# Mutating an antibody Fv against a bacterial carrier domain-containing protein

Target, a bacterial carrier domain-containing protein: MRETNLDPAIKAIFGQVFEVRPEEITNQTRRGDLERWDSLGHLVLLEALREEFRIEIEPEQALEMETVGDVKRVVTTLLNEKDSR

Starting Fv, numbered sequentially along each chain: VH: EVQLQESGPSLVKPSQTLSLTCSVTGDSVTSGSSSWIRKFPGNKLEYMGYIRSSGLRGYHPSLKSRISITRDTSKNQYYLQLNSVTTEDTATYYCARYSPDYWGQGTSVTVSS VL: DIVLTQSPATLSVTPGDSVSLSCRASQSTYNGVHWYQQKSHESPRLLIKYASILESGIPSRFSGSGSGTDFTLSINSVETEDFGMYFCQQRGFRSITFGGGTKLEIK

Here is the predicted structure of the unmutated complex.
Amino acid sequence: MRETNLDPAIKAIFGQVFEVRPEEITNQTRRGDLERWDSLGHLVLLEALREEFRIEIEPEQALEMETVGDVKRVVTTLLNEKDSR
Amino acid sequence: EVQLQESGPSLVKPSQTLSLTCSVTGDSVTSGSSSWIRKFPGNKLEYMGYIRSSGLRGYHPSLKSRISITRDTSKNQYYLQLNSVTTEDTATYYCARYSPDYWGQGTSVTVSS
Amino acid sequence: DIVLTQSPATLSVTPGDSVSLSCRASQSTYNGVHWYQQKSHESPRLLIKYASILESGIPSRFSGSGSGTDFTLSINSVETEDFGMYFCQQRGFRSITFGGGTKLEIK
Repeated sequence: MRETNLDPAIKAIFGQVFEVRPEEITNQTRRGDLERWDSLGHLVLLEALREEFRIEIEPEQALEMETVGDVKRVVTTLLNEKDSR
Repeated sequence: EVQLQESGPSLVKPSQTLSLTCSVTGDSVTSGSSSWIRKFPGNKLEYMGYIRSSGLRGYHPSLKSRISITRDTSKNQYYLQLNSVTTEDTATYYCARYSPDYWGQGTSVTVSS
Repeated sequence: DIVLTQSPATLSVTPGDSVSLSCRASQSTYNGVHWYQQKSHESPRLLIKYASILESGIPSRFSGSGSGTDFTLSINSVETEDFGMYFCQQRGFRSITFGGGTKLEIK
């Protein structure tokens, strides 16, 4: 049990996409709290998540991603579904 | 497994256009980002640019006016076009995908009269 | 643009030695650095992502550490198959750069 709040890879993706430092975000950080997390930034985030985790993200799942915590939850759910083939 | 293979000329004259192809097997070019990276004599690596799964492109600032990265999903290939080459473009060119986790073998290109 | 400076440029070692390779960023990175190995006549191989996450299939004698501007790749008990070039890379949205490399060579 190393990580308690955010997956290191998810934090890294936020850093890459939004050019923010890991200490600048928490699970409660939401769309609009980061200057670059606008509509275009959200699309780029989805691409980065798909690429990193090799998952498919449906439009309704993308809409659920309002906070960093939501992103972690949705990605975790999708990874679990992928692993239960 | 995912495999990448570069193809194209090994010799190009100054002022011409360098055109390279990356053929992808074991994965779709639309599943993730596709990039071109080159290694100069002296072992310096330069990230030239990418095309994301959405088609969004990004290029190294020093190349911005003469580089183009495109793809053809029906052939599962992506391409580099570098216009107006000089001898300073002599390098080994790699296609690469994702982080990049996957690299082609590299193709040596010499720009010479 | 974030400039990555690797040191030393060349490191000569005997198999069995433990070594550390340095990568220093000109400003704090957003997500650490990736480390790559390139042996003679081979393509680069990803070793470590995000400063410290070892890629699947990479021997456990490789490890990475650091944050902010200072990063280290460590090789515990170097094997003859390990010598070659090592590069660090940082990735931002608009800036993706490599360090100049460290050549690890047999003494």

All structures and binding outcomes here are computed, and none has been measured.

## Heavy-chain S54L+Y98N

Should we expect S54L+Y98N to boost binding?

Prediction: No, expect a large decline.

Heavy-chain Leu54 keeps serine's backbone hydrogen bond to target Glu47 but trades the side-chain bond for packing. Heavy-chain Tyr98 lies against target Glu51 and Arg54, which the smaller asparagine hardly reaches. Losing the ring may matter, but neither mutation is tested alone. The starting Fv remains the working design.

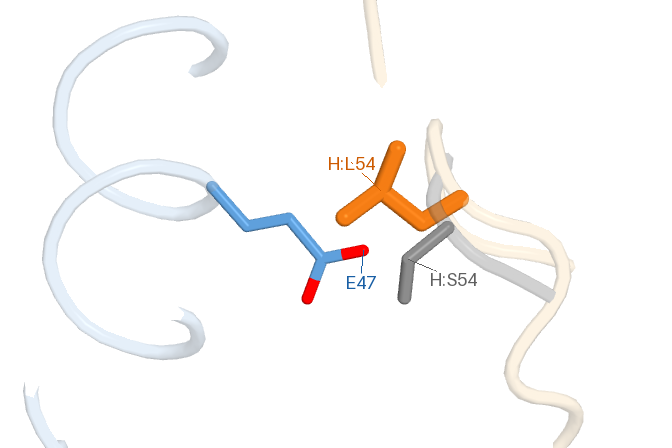
Heavy-chain S54L beside target Glu47, with the old side chain gray, the new one orange and the target residue blue. In every panel, a dashed line is a polar contact in that particular model; a bond that most other predictions lack is treated as absent in the text.

## Heavy-chain S54K

Would S54K hurt how this binder sticks to the target?

Prediction: Yes, it is expected to hurt.

Lysine rests against target Glu47 but makes neither of serine's hydrogen bonds, and no salt bridge replaces them. Heavy-chain Ser33 also loses its hydrogen bond to target Glu51. An opposite charge near Glu47 is apparently not enough.

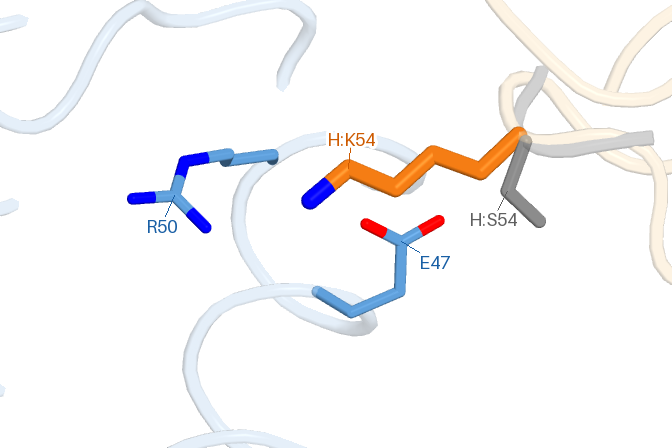
Heavy-chain S54K near target Glu47 and Arg50, with the old binder overlaid on the new pose.

## Heavy-chain R52M + light-chain G92W

Does R52M+G92W leave binding unchanged?

Prediction: No, binding goes down.

Heavy-chain Met52 still touches target Glu47 but, being neutral, cannot keep arginine's salt bridge. Light-chain Trp92 adds packing against target Gly15 and Glu19, where glycine offers little. The lost charge pair may outweigh that gain, though the two effects cannot be separated.

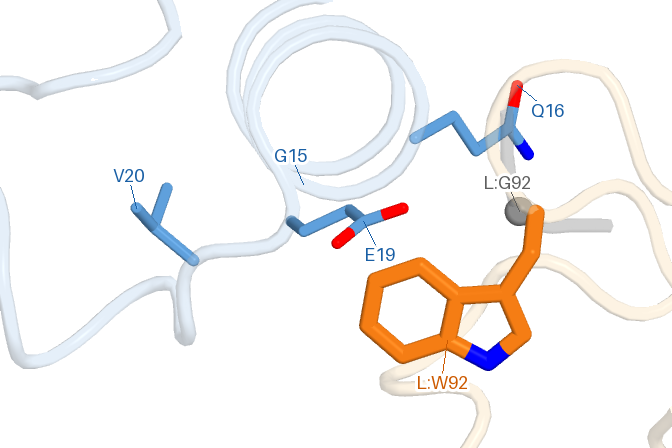
Light-chain G92W with target Gly15, Gln16, Glu19 and Val20.

## Light-chain Y30H+F93D

Is binding preserved, improved, or reduced following Y30H+F93D?

Prediction: Greatly reduced.

In the working design, light-chain Tyr30 covers target Gly15, Glu19, Val20 and Arg21, while light-chain Phe93 meets target Glu19, Arg36 and Val44. The mutant cannot be placed reliably, so its contacts are unknown. Removing two large rings and bringing an acid near Glu19 could both contribute.

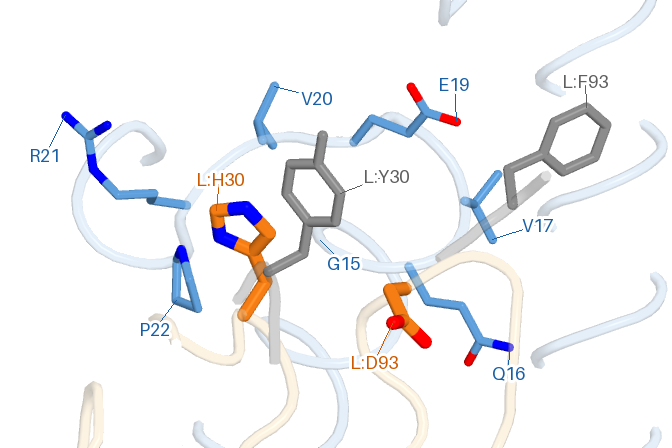
Light-chain Y30H+F93D with target residues including Gly15, Gln16, Glu19 and Arg21.

## Light-chain Y30D

Could Y30D weaken the interaction with the target?

Prediction: Yes, it likely weakens it.

The pose shifts, and aspartate leaves tyrosine's patch to sit against target Pro22, near the like charge of Glu23. Light-chain Arg91 loses its packing on target Gln16, and light-chain Phe93 its backbone hydrogen bond to that residue. The tyrosine may help hold these neighbours in place.

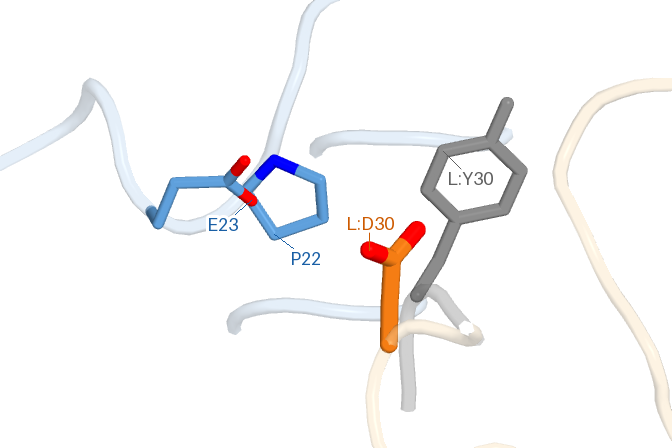
Light-chain Y30D near target Pro22 and Glu23, with the old binder overlaid on the new pose.

## Light-chain T29Q+S95R

Should T29Q+S95R be considered a downgrade from the working design?

Prediction: Yes, a downgrade.

Light-chain Thr29 and Ser95 only graze target Arg21 and Glu19, respectively, and neither longer replacement finds a lasting partner. Light-chain Arg91 and Phe93 again lose their contacts with target Gln16, suggesting that mutations at the edge can disturb the neighbouring interface.

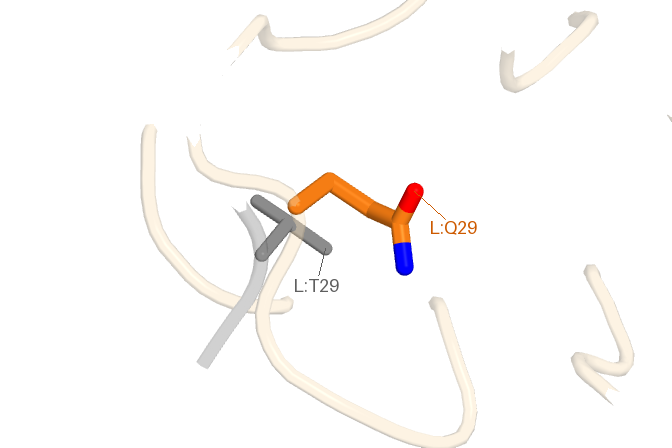
Light-chain T29Q, with no target residue near enough to draw.

## Light-chain Y30Q

Should we expect Y30Q to boost binding?

Prediction: No, expect a steep decline.

No dependable pose emerges for this mutant. Glutamine is neutral, so charge repulsion cannot explain every loss at this position. More likely, the target surface around Gly15, Glu19 and Val20 suits tyrosine's broad ring better than a flexible polar chain.

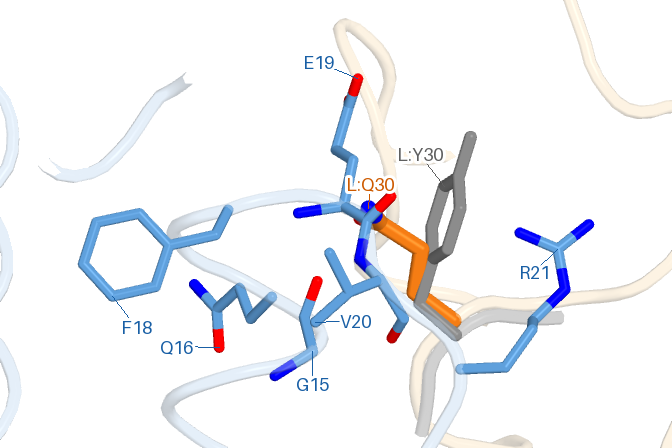
Light-chain Y30Q overlaid on the earlier pose, near target Gly15, Gln16 and Phe18 through Arg21.

## Light-chain T29W+Y30T

Would T29W+Y30T hurt the binder's hold on the target?

Prediction: Yes, it should hurt.

Light-chain Trp29 gains packing against target Arg21, but light-chain Thr30 gives up tyrosine's contacts and merely brushes target Pro22. The binder shifts, losing the salt bridge between heavy-chain Arg52 and target Glu47. A ring next door does not seem to substitute for the tyrosine.

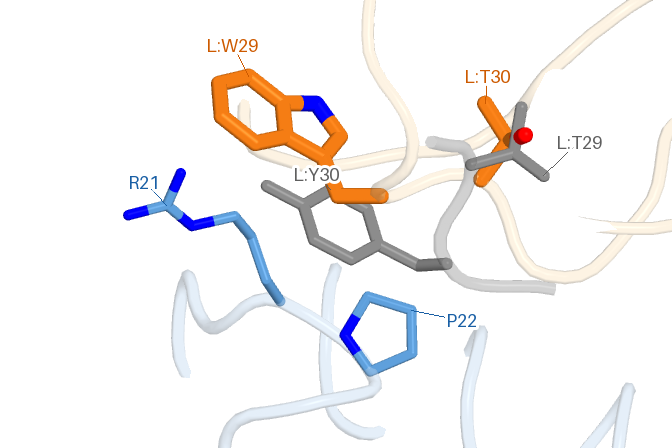
Light-chain T29W+Y30T near target Arg21 and Pro22, with the old binder overlaid on the new pose.

## Light-chain Y50A+G92P

Does Y50A+G92P leave binding unchanged?

Prediction: No, binding drops sharply.

Light-chain Tyr50 lies against target Ala9, Ala12 and Glu52 and hydrogen-bonds to that glutamate; alanine keeps none of this. Light-chain Pro92 scarcely meets the target, while its neighbour Phe93 loses packing and a backbone hydrogen bond with target Glu19. Both the missing ring and proline's constrained backbone could be responsible.

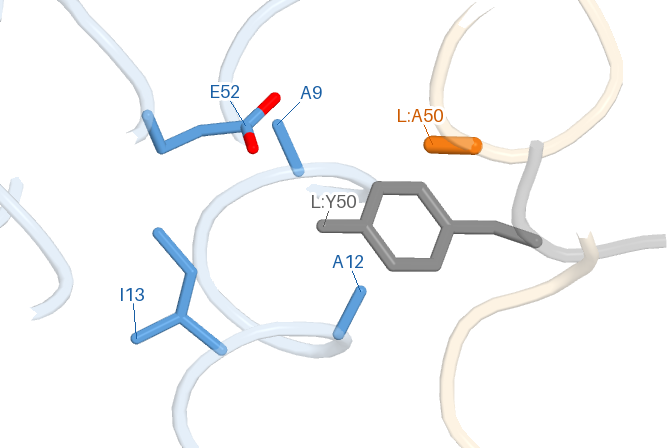
Light-chain Y50A with target Ala9, Ala12, Ile13 and Glu52.

## Light-chain I53Y

Is binding preserved, improved, or reduced following I53Y?

Prediction: Greatly reduced.

Light-chain Ile53 only skims target Pro8, and the mutant has no reliable pose. Tyrosine may be too bulky here, but so faint an original contact does not explain so large a loss.

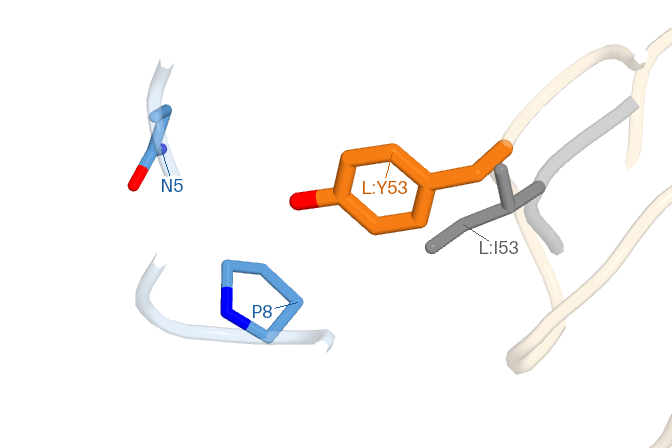
Light-chain I53Y beside target Asn5 and Pro8.

## Light-chain T29D+N31I

Could T29D+N31I weaken the interaction?

Prediction: Yes, it likely weakens it greatly.

Light-chain Asn31 touches target Ala12 and hydrogen-bonds to its backbone, while light-chain Thr29 hardly reaches target Arg21. The mutant's placement is uncertain. Branched isoleucine might crowd the target helix, or the added acid might unsettle the binder's loop.

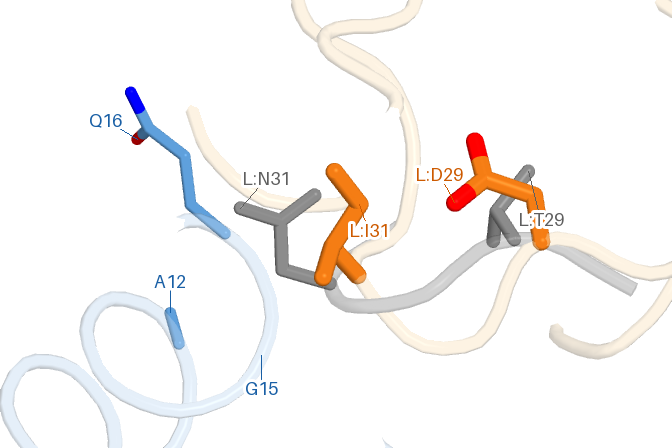
Light-chain T29D+N31I overlaid on the earlier pose, near target Ala12, Gly15 and Gln16.

## Light-chain Y50S

Should Y50S count as a downgrade from the working design?

Prediction: Yes, a large downgrade.

The mutant yields no trustworthy pose. Serine retains a hydroxyl but is probably too short to span target Ala9, Ala12 and Glu52 as tyrosine does. This agrees with the earlier mutant carrying alanine here.

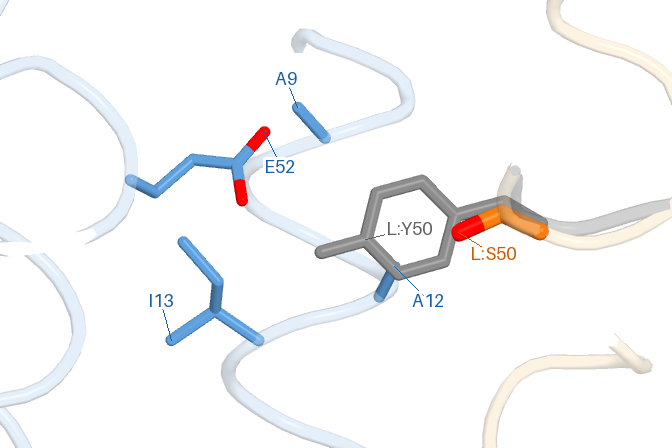
Light-chain Y50S overlaid on the earlier pose, with target Ala9, Ala12, Ile13 and Glu52.

## Light-chain I53L

Should we expect I53L to boost binding?

Prediction: No, expect essentially no change.

Leucine grazes target Pro8, as isoleucine does, and also Asn5 and Ala9. Some light-chain contacts with target Arg21 and Gln16 disappear at little apparent cost. A similarly sized aliphatic side chain seems tolerated, but the working design is still the starting Fv.

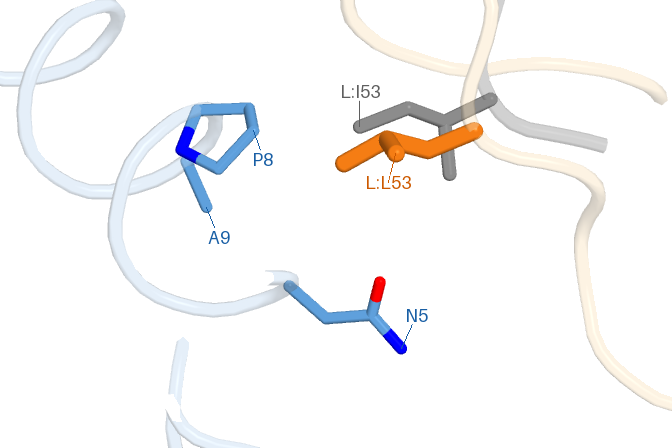
Light-chain I53L with target Asn5, Pro8 and Ala9.

## Light-chain N31G

Would N31G hurt how this binder sticks to the target?

Prediction: No, it should actually help.

Glycine gives up asparagine's hydrogen bond to target Ala12 and makes only faint contacts. Elsewhere, light-chain Tyr30, Ile53 and Arg94 gain packing against target Gln16, Asn5 and Glu19, respectively, while contacts with target Arg21 are lost. Removing the side chain may let the surrounding loops settle more snugly. N31G joins the working design.

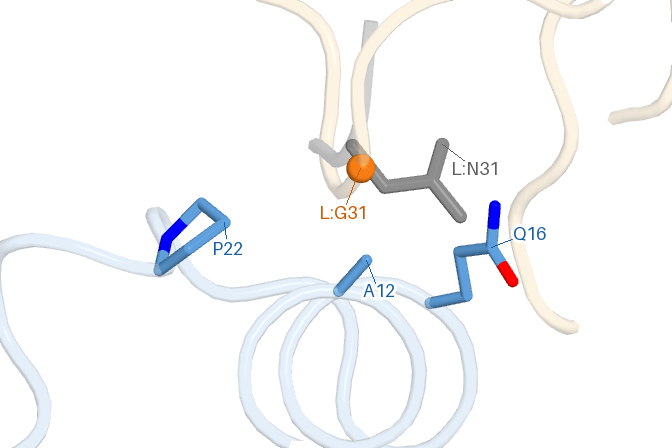
Light-chain N31G with target Ala12, Gln16 and Pro22.

## Heavy-chain S54V+D101E

Does adding S54V+D101E to the working design leave binding unchanged?

Prediction: No, binding goes up.

Heavy-chain Val54 exchanges serine's hydrogen bonds to target Glu47 for hydrophobic contact with target Leu43, and heavy-chain Ser53 takes over the bonding to Glu47. Heavy-chain Arg52 also gains contact with target Val44. Heavy-chain Glu101 loses aspartate's salt bridge to target Arg54 and sits near target Glu52, which looks unfavorable. The gains around valine may outweigh this, but neither mutation is isolated. Both are carried forward.

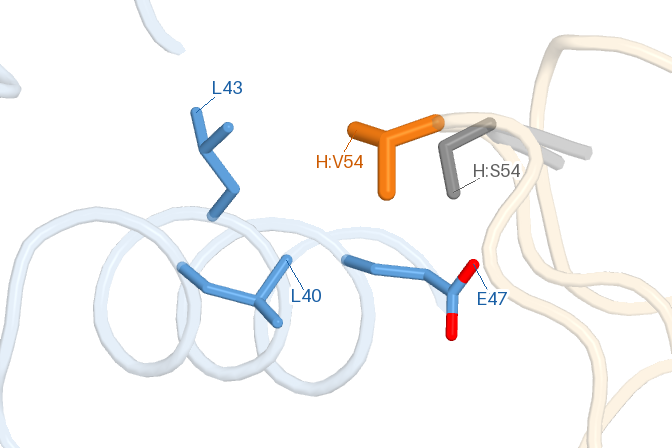
Heavy-chain S54V with target Leu40, Leu43 and Glu47.

## Light-chain N31G + heavy-chain S54V+D101E

The best design overall combines these three mutations and is predicted to bind far better than the starting Fv.

Final sequence: VH: EVQLQESGPSLVKPSQTLSLTCSVTGDSVTSGSSSWIRKFPGNKLEYMGYIRSVGLRGYHPSLKSRISITRDTSKNQYYLQLNSVTTEDTATYYCARYSPEYWGQGTSVTVSS VL: DIVLTQSPATLSVTPGDSVSLSCRASQSTYGGVHWYQQKSHESPRLLIKYASILESGIPSRFSGSGSGTDFTLSINSVETEDFGMYFCQQRGFRSITFGGGTKLEIK

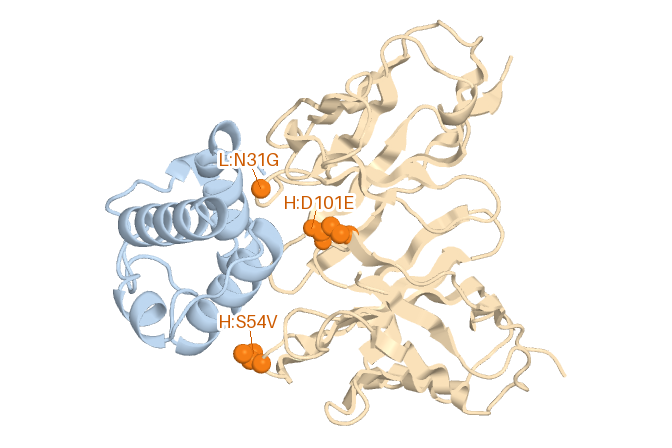
The final complex, with the target pale blue, the binder pale orange and side chains that differ from the start as orange spheres.

## What this target wants from a binder

On the light chain, the predictions favor tyrosine at position 30, against target Gln16, Glu19 and Val20, and at position 50, across target Ala9, Ala12 and Glu52. They also favor glycine at 31 and isoleucine or leucine at 53. Light-chain Phe93 looks worth keeping, though it is only replaced within a pair.

On the heavy chain, the favored arrangement meets target Glu47 with a positive charge from Arg52 and hydrogen bonds from Ser53. Heavy-chain Val54 supplies a small hydrophobic contact with target Leu43, and heavy-chain Tyr98 covers target Glu51 and Arg54. Support for these choices comes from modelled contacts and paired mutations, with valine tested only alongside D101E.

The predictions argue against smaller replacements for either light-chain tyrosine, tyrosine at light-chain 53 and lysine at heavy-chain 54. Mutants that bring acids into the light-chain loops facing target Glu19 and Glu23 also fare poorly, although charge may not be the only cause.